# Reading a Binder Interface: Variants Against a Bleomycin Resistance Protein

## The starting design

The target is a bacterial bleomycin resistance protein, of a family known for binding the antibiotic and keeping it from its DNA target. The sequence shown may be a single domain.

Target sequence: MEPLADPDARARSSGSGAIPDGGFSALTPELSVQDLDVSLRFWCDCLGFTVAYDRPAARFAYLVRGKAHVMLCQINGRWDTGELLHPFGRGVNFQILVERLDPILATLEAARWPLFEVPSEAWYRAGPVEAGQRECLVQDPDGYLVRLAEILGQRSPTPPPPARVPEPPRQPAPDSLPTSRRIPQ

The binder is a 67-residue minibinder.

Starting design: SPDEREIEEYFDRLEALLERSDDPAVVEEGFALMDEFKARFPDNPRAQKILRHYGIPLQYASWRLAQ

Predicted complex (target, then binder):
Amino acid sequence: MEPLADPDARARSSGSGAIPDGGFSALTPELSVQDLDVSLRFWCDCLGFTVAYDRPAARFAYLVRGKAHVMLCQINGRWDTGELLHPFGRGVNFQILVERLDPILATLEAARWPLFEVPSEAWYRAGPVEAGQRECLVQDPDGYLVRLAEILGQRSPTPPPPARVPEPPRQPAPDSLPTSRRIPQ
Amino acid sequence: SPDEREIEEYFDRLEALLERSDDPAVVEEGFALMDEFKARFPDNPRAQKILRHYGIPLQYASWRLAQ
Repeated sequence: MEPLADPDARARSSGSGAIPDGGFSALTPELSVQDLDVSLRFWCDCLGFTVAYDRPAARFAYLVRGKAHVMLCQINGRWDTGELLHPFGRGVNFQILVERLDPILATLEAARWPLFEVPSEAWYRAGPVEAGQRECLVQDPDGYLVRLAEILGQRSPTPPPPARVPEPPRQPAPDSLPTSRRIPQ
Repeated sequence: SPDEREIEEYFDRLEALLERSDDPAVVEEGFALMDEFKARFPDNPRAQKILRHYGIPLQYASWRLAQ
């Protein structure tokens, strides 16, 4: 709930002031970031979000891309549940459904921004069908993992393969999260 | 192996450049070094991991300096 008087008038001297079309999302992550301007460049210029509203002096922005809503706030201690260590957001990914993946891949390539995982197709059982998506993984400037997914549709379930050696149990992930001081294994 | 030593040298050079990334010339040197490293070891899995993990810090520095 916004205060009855808006004490942030000087904090919003040039910011946009619109609630998202269709209202707020029922779940909107707020990401602590080192440099809001760098993060805005990534989320807007590379991922295609727009700023619905912001509070510039508070170093805060509310971003939308279709139904996807994300808040960015420059670190100020308020959300620190412990010491913040890169990469931020460990163990979490944010899946964002997009209509087309290729334009985003082109902007990331033009920005020389590496992917965490290259595009691939994944089909997974969803009740009576398999649901397909083409997806990739990319980290934002602070390391928050984004899973960009283009929906491919549904298909009849694939029958189990005959007489095949089961895939070995999944090994613990290799050093996919090295510290900045270690050579990746 | 000689390849592993050379890859480690590229890694050490990238780390050293990142420590000085407040200088735009150093950031440009970093991108050139990454291009050289990729061309030298285009199919090496360890080199690919190093390139993935250092590309973001260099681009971060580049964007911050452009502000």

Every structure and every verdict on binding here comes from computation; nothing has been measured in the laboratory.

Helix 3 of the binder does most of the work. Its Trp63 sits in a pocket formed by the target's Val38, Arg41, Phe42, Cys46 and Trp113. Nearby, binder Ile56 rests against target Trp113, Pro114 and Gln139, Tyr60 touches Val38 and Pro141, and Gln59 hydrogen-bonds to the backbone of Ala111. Farther along, Ile50 meets target Ile183. Helix 2 adds Phe31 and Asp35, both at target Arg112, and helix 1 adds Phe11, against Ile183.

Each variant below changes the current template, the best design so far.

## 1. Glutamate 19 to histidine, isoleucine 56 to threonine, tyrosine 60 to serine

What happens when one helix 1 residue and two helix 3 contact residues change together?

Prediction: the trio is computed to be favorable, and this variant becomes the template. Glu19 had only a slight contact with target Arg181, and His19 has no steady one. Thr56 keeps Trp113 but loses Pro114 and Gln139. Ser60 gives up Val38, stays against Pro141 and hydrogen-bonds to its backbone. The contacts of binder Phe31 and Asp35 with Arg112 disappear. Perhaps smaller, more polar side chains suit this edge, but the three substitutions cannot be separated.

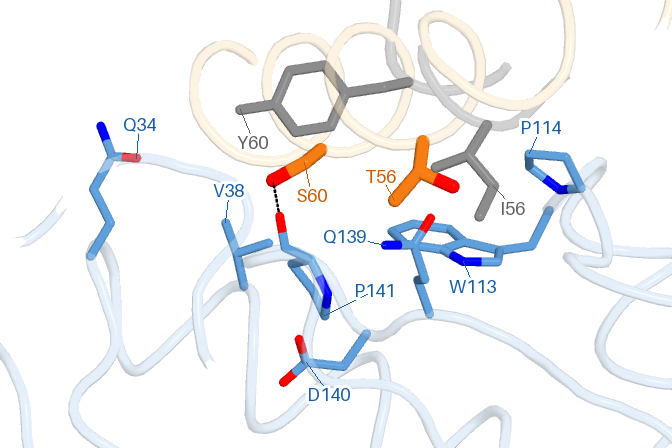
Close-up of isoleucine 56 to threonine and tyrosine 60 to serine near target Trp113, Pro114, Gln139 and Pro141, with old side chains gray, new ones orange and target residues blue. Throughout, dashed lines are the polar contacts of just the one model drawn; the discussion ignores those that don't recur across predictions.

## 2. Phenylalanine 11 to tyrosine, glutamine 67 to histidine

Can a hydroxyl on helix 1 and a new ring at the C-terminal end add anything?

Prediction: binding is expected to stay about the same, so the template stands. Tyr11 remains against target Arg182 and Ile183 and gains hydrogen bonds to the backbone of Arg181 and Ile183. At the other end, Gln67 loses its hydrogen bond to target Asp35, and His67 rests on Asp37 instead. One plausible reading is that polar gains and losses roughly cancel.

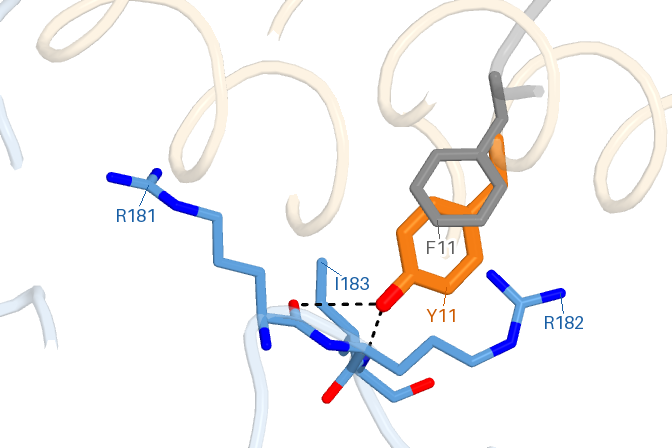
Close-up of phenylalanine 11 to tyrosine beside target Arg181, Arg182 and Ile183.

## 3. Tryptophan 63 to phenylalanine

Does the pocket on the target accept a smaller aromatic ring?

Prediction: this substitution is predicted to weaken binding by a wide margin, and the template is kept. Trp63 had been packed against target Val38, Arg41, Phe42 and Trp113. With Phe63 the model no longer settles on a trustworthy placement, so there are no new contacts to compare. A likely reason is that the smaller ring fills less of the pocket in this template.

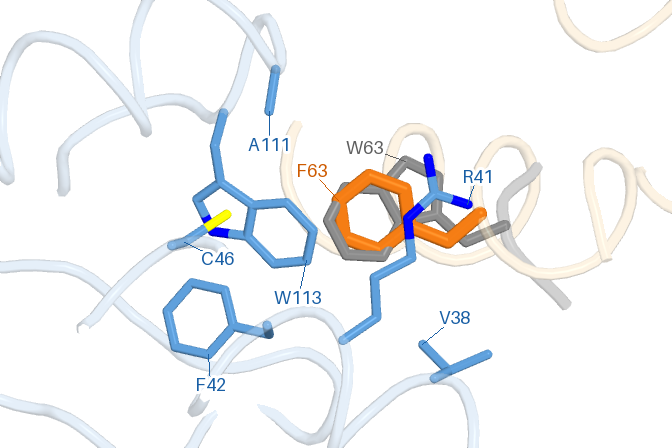
Close-up of tryptophan 63 to phenylalanine near target Val38, Arg41, Phe42, Cys46, Ala111 and Trp113.

## 4. Leucine 58 to phenylalanine

What can a larger side chain do at a helix 3 position that does not steadily touch the target?

Prediction: the substitution is predicted to improve binding, and Phe58 enters the template. Neither Leu58 nor Phe58 makes a steady target contact. The binder does shift on the target, and its His53 now rests on target Leu177. Any benefit therefore looks indirect, and the contacts do not explain it fully.

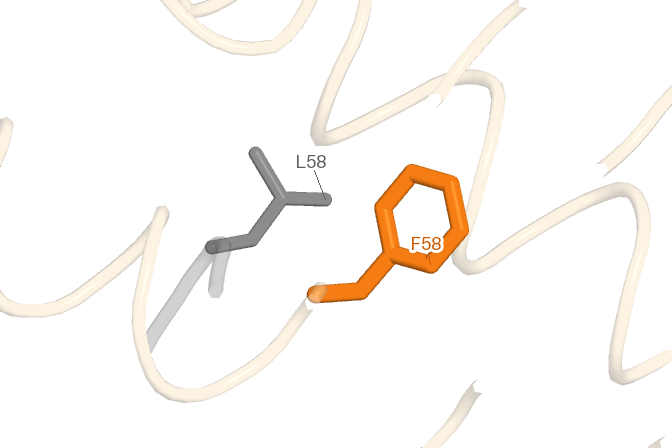
Close-up of leucine 58 to phenylalanine, with no target residue close enough to be drawn.

## 5. Threonine 56 to isoleucine, tryptophan 63 to phenylalanine

If isoleucine returns at position 56, does phenylalanine fare differently at 63?

Prediction: the pair is computed to be strongly unfavorable, and neither change is carried forward. Ile56 touches more of the target than Thr56 did, adding Pro114 and Pro141 to Trp113 and Gln139. Phe63 keeps Val38, Arg41, Phe42 and Trp113 but loses Cys46 and Ala111. The binder shifts: Ser60 lets go of Pro141, while binder Asp35 pairs with target Arg112 and binder Arg64 with target Asp35. The extra contacts evidently do not make up for the losses, though the pair does not show which substitution costs more.

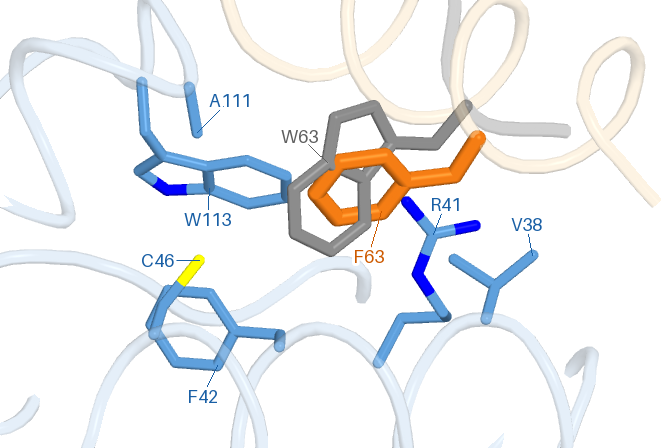
Close-up of tryptophan 63 to phenylalanine, made with threonine 56 to isoleucine, near target Val38, Arg41, Phe42, Cys46, Ala111 and Trp113.

## 6. Serine 62 to alanine

Does removing a hydroxyl next to the key residue 63 matter?

Prediction: almost no difference is expected, and the template stays as it was. Neither Ser62 nor Ala62 steadily touches the target. Nearby, binder Arg64 now rests on target Asp35 and Val38, and Gln67 hydrogen-bonds to Asp35, yet these gains do not register in the outcome. The simplest inference is that the side chain at 62 faces away from the interface.

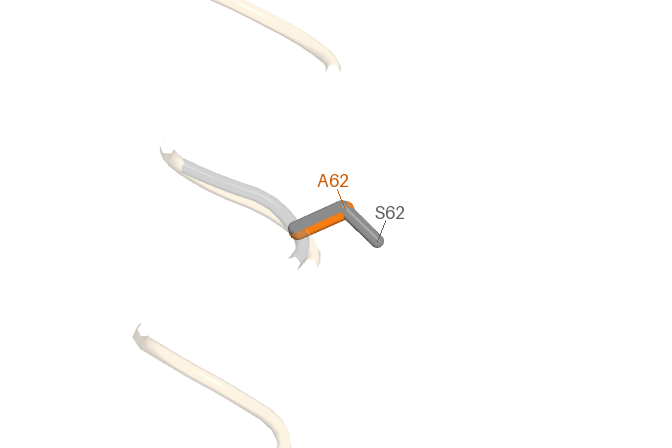
Close-up of serine 62 to alanine, with no target residue close enough to be drawn.

## 7. Proline 57 to glutamate, glutamine 59 to glycine

What follows when helix 3 trades a proline for an acid and a contacting glutamine for glycine?

Prediction: together these substitutions are predicted to strengthen binding, and both join the template. Pro57 had no steady contact, and Glu57 only grazes target His86. Gln59 had bonded to the backbone of Ala111 and packed on Trp113 and Pro114; Gly59 just brushes Trp113. The binder shifts, losing the contacts of His53 and Ser60. In return, binder Glu28 forms a salt bridge with target Arg112, Phe31 packs on the same arginine, and Thr56 reaches Pro114. The opposite charges of Glu28 and Arg112 may help, but the two substitutions share any credit.

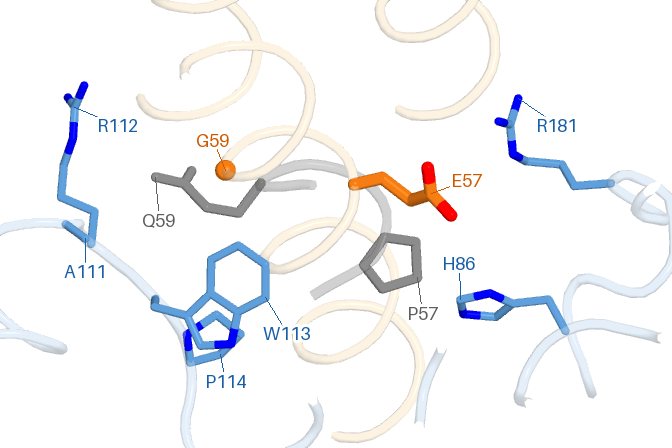
Close-up of proline 57 to glutamate and glutamine 59 to glycine near target His86, Ala111, Arg112, Trp113 and Pro114.

## 8. Tryptophan 63 to phenylalanine

In this shifted template, how does the smaller ring do by itself?

Prediction: here the substitution is computed to be favorable, and Phe63 is carried forward. It holds target Val38, Arg41, Phe42 and Trp113, gives up Cys46 and gains Ala111. The same change was strongly unfavorable in variant 3, so its value depends on the surrounding design. Perhaps the pose reached with Glu57 and Gly59 leaves a space that suits the smaller ring.

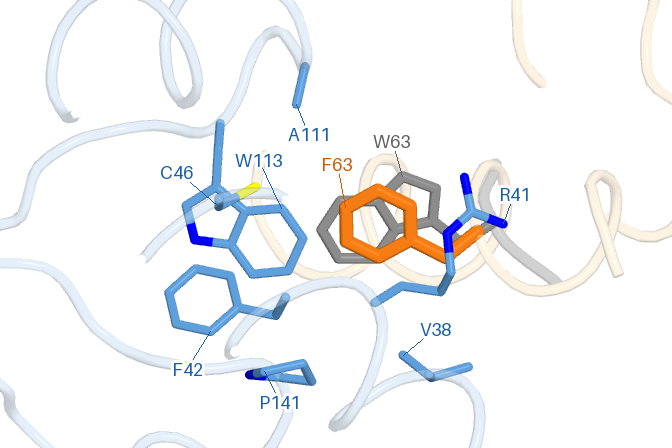
Close-up of tryptophan 63 to phenylalanine near target Val38, Arg41, Phe42, Cys46, Ala111 and Trp113.

## 9. Isoleucine 50 to leucine

Does the branching of a greasy side chain matter against target Ile183?

Prediction: binding is modelled as essentially unchanged, so Ile50 stays. Ile50 packs on Ile183, whereas Leu50 has no steady target contact. Since losing the contact costs so little, it probably contributes only modestly.

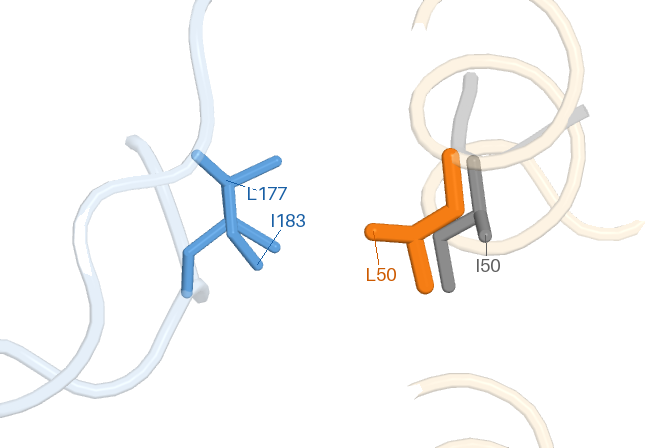
Close-up of isoleucine 50 to leucine near target Leu177 and Ile183.

## 10. Phenylalanine 31 to asparagine

Can a polar side chain on helix 2 replace an aromatic one beside target Arg112?

Prediction: the substitution is predicted to impair binding, and Phe31 is retained. Asn31 still packs on Arg112 and adds a hydrogen bond to it. Around it, the salt bridge to Arg112 passes from binder Glu28 to binder Asp35. With one salt bridge replacing another, the loss of the broad aromatic surface is the likelier cost.

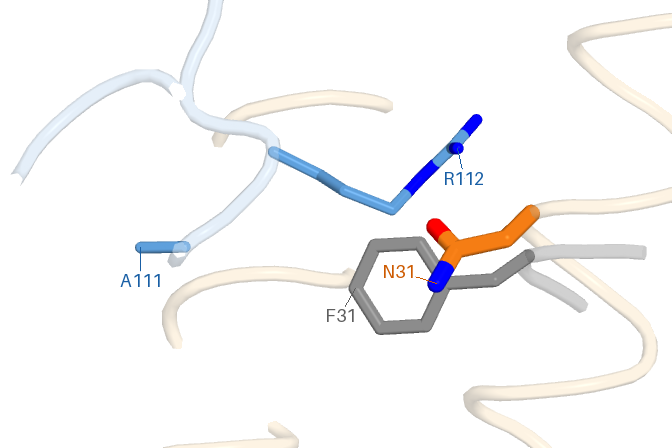
Close-up of phenylalanine 31 to asparagine near target Ala111 and Arg112.

## 11. Phenylalanine 11 to methionine, lysine 49 to arginine, phenylalanine 63 to histidine

What becomes of the interface when the pocket residue turns more polar and two outlying positions change too?

Prediction: the trio is computed to be highly unfavorable, and the template holds. Position 11 has no steady contact before or after, and Lys49 had only grazed target Pro184. Phe63 had touched five target residues; His63 keeps only Arg41. The binder also shifts, and Arg64 leaves Val38. A more polar ring probably suits this largely greasy pocket poorly, although the trio does not isolate it.

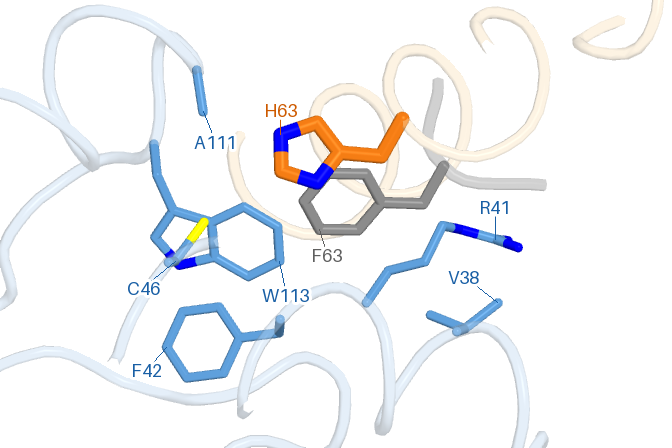
Close-up of phenylalanine 63 to histidine near target Val38, Arg41, Phe42, Cys46, Ala111 and Trp113.

## 12. Histidine 53 to arginine

Does a longer, charged side chain gain a grip on target His86?

Prediction: little change in binding is expected, and His53 remains. His53 only skims His86, while Arg53 packs on it and hydrogen-bonds to it. The added contact may be offset by the cost of pulling a charged group out of water.

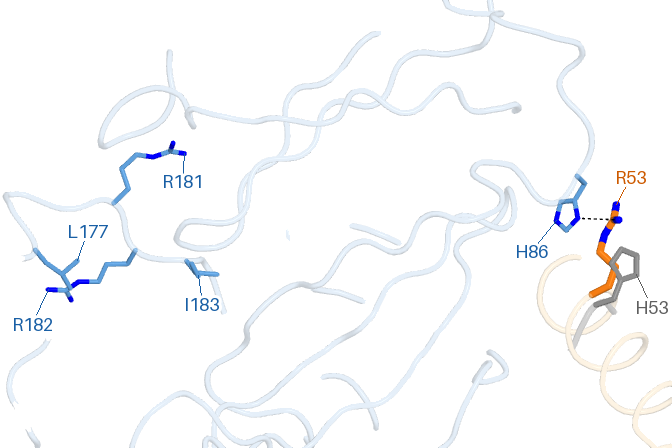
Close-up of histidine 53 to arginine near target His86, Leu177, Arg181, Arg182 and Ile183.

## 13. Arginine 46 to threonine, tyrosine 54 to phenylalanine, phenylalanine 63 to lysine

Can a long, positively charged side chain serve at position 63?

Prediction: this combination is predicted to weaken binding severely, and none of it is kept. Arg46 had only a faint contact with target Ile183, and position 54 has no steady contact either way. Lys63 still packs on Arg41, Phe42 and Trp113, and its backbone hydrogen-bonds to Arg41, but Val38 and Ala111 are lost. Placing a positive charge beside Arg41 is a plausible problem, though three substitutions were made together.

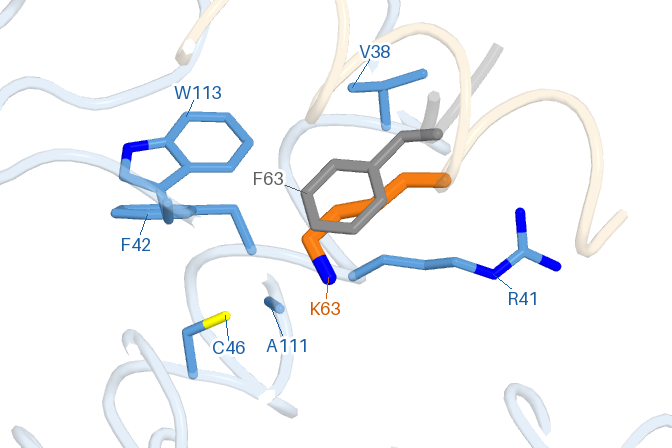
Close-up of phenylalanine 63 to lysine near target Val38, Arg41, Phe42, Cys46, Ala111 and Trp113.

## 14. Glutamate 15 to proline

What does a proline within helix 1 do to binding?

Prediction: the outcome is computed to be about level with the template, which is retained. Glu15 had a marginal contact with target Arg181, and Pro15 has none that is steady. The binder shifts slightly in its placement or more; the contacts do not say what that means. Position 15 appears to matter little to the interface itself.

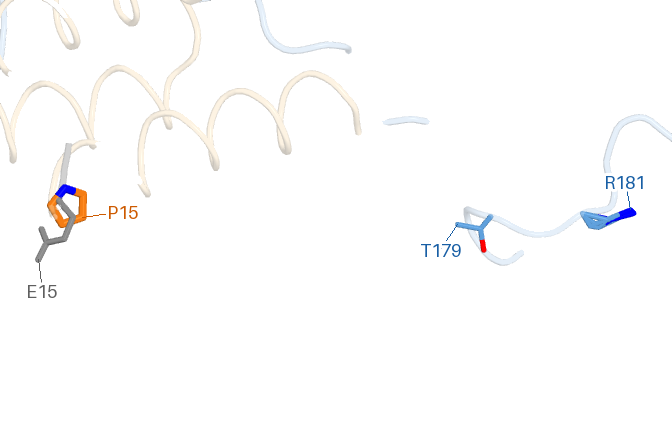
Close-up of glutamate 15 to proline near target Thr179 and Arg181.

## 15. Aspartate 12 to asparagine, arginine 52 to methionine

Does a greasy, flexible side chain at position 52 improve on arginine?

Prediction: the pair is expected to leave binding nearly where it was, and the template is unchanged. Asn12 merely grazes target Arg181, where Asp12 had no steady contact. Arg52 packs on Phe116; Met52 reaches Pro114, Leu115, Phe116 and Gln139. More contacts do not bring a better outcome here, and the contacts do not show why.

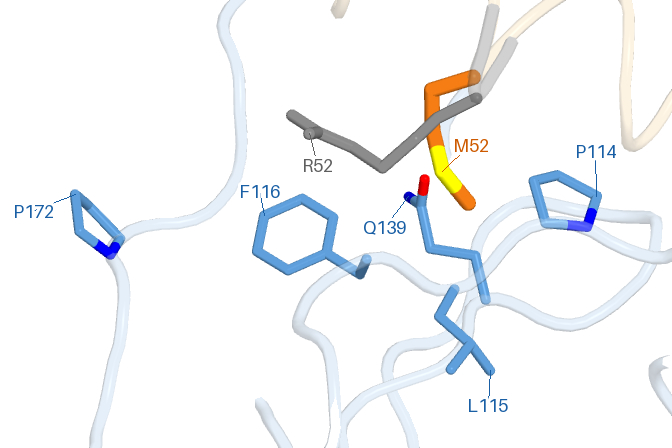
Close-up of arginine 52 to methionine near target Pro114, Leu115, Phe116, Gln139 and Pro172.

## The final design

The best design is the template set by variant 8. It carries His19, Thr56, Glu57, Phe58, Gly59, Ser60 and Phe63, and is predicted to bind far better than the start.

Final design: SPDEREIEEYFDRLEALLHRSDDPAVVEEGFALMDEFKARFPDNPRAQKILRHYGTEFGSASFRLAQ

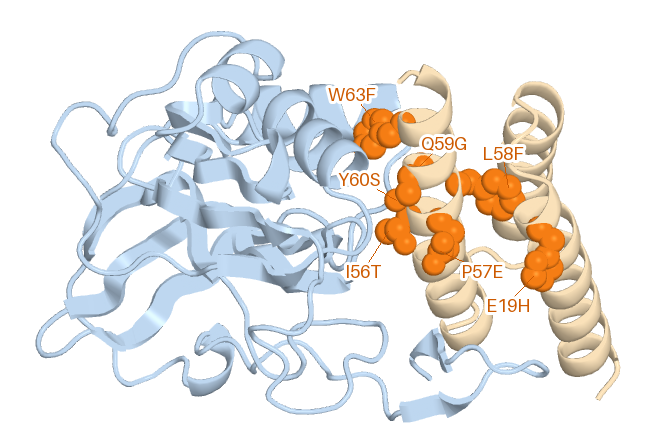
The whole final complex, with the target pale blue, the binder pale orange and the side chains that differ from the start as orange spheres.

## What this target wants from a binder

The predictions favor an aromatic side chain at binder position 63, set among target Val38, Arg41, Phe42, Ala111 and Trp113. Which ring suits depends on the pose: tryptophan served the earlier templates, phenylalanine the later one. Histidine and lysine there both appeared in strongly unfavorable variants, always with other changes, so avoiding them is sensible rather than proven.

At target Arg112, they favor Phe31 with an acid nearby, Glu28 in the final design. Asparagine at 31 is predicted to be worse despite its hydrogen bond.

Along helix 3, small residues at 56, 59 and 60 belong to the favored design, but each arrived in company, so their separate worth is unknown. Phe58 helps in the model without touching the target.

Positions 50, 53 and 62 tolerate the single changes tried, and position 52 tolerates methionine alongside a change at 12. The broader caution is to avoid counting contacts as gains in themselves: several variants add them with no predicted benefit. A residue is best judged in its current pose, and retested when that pose moves.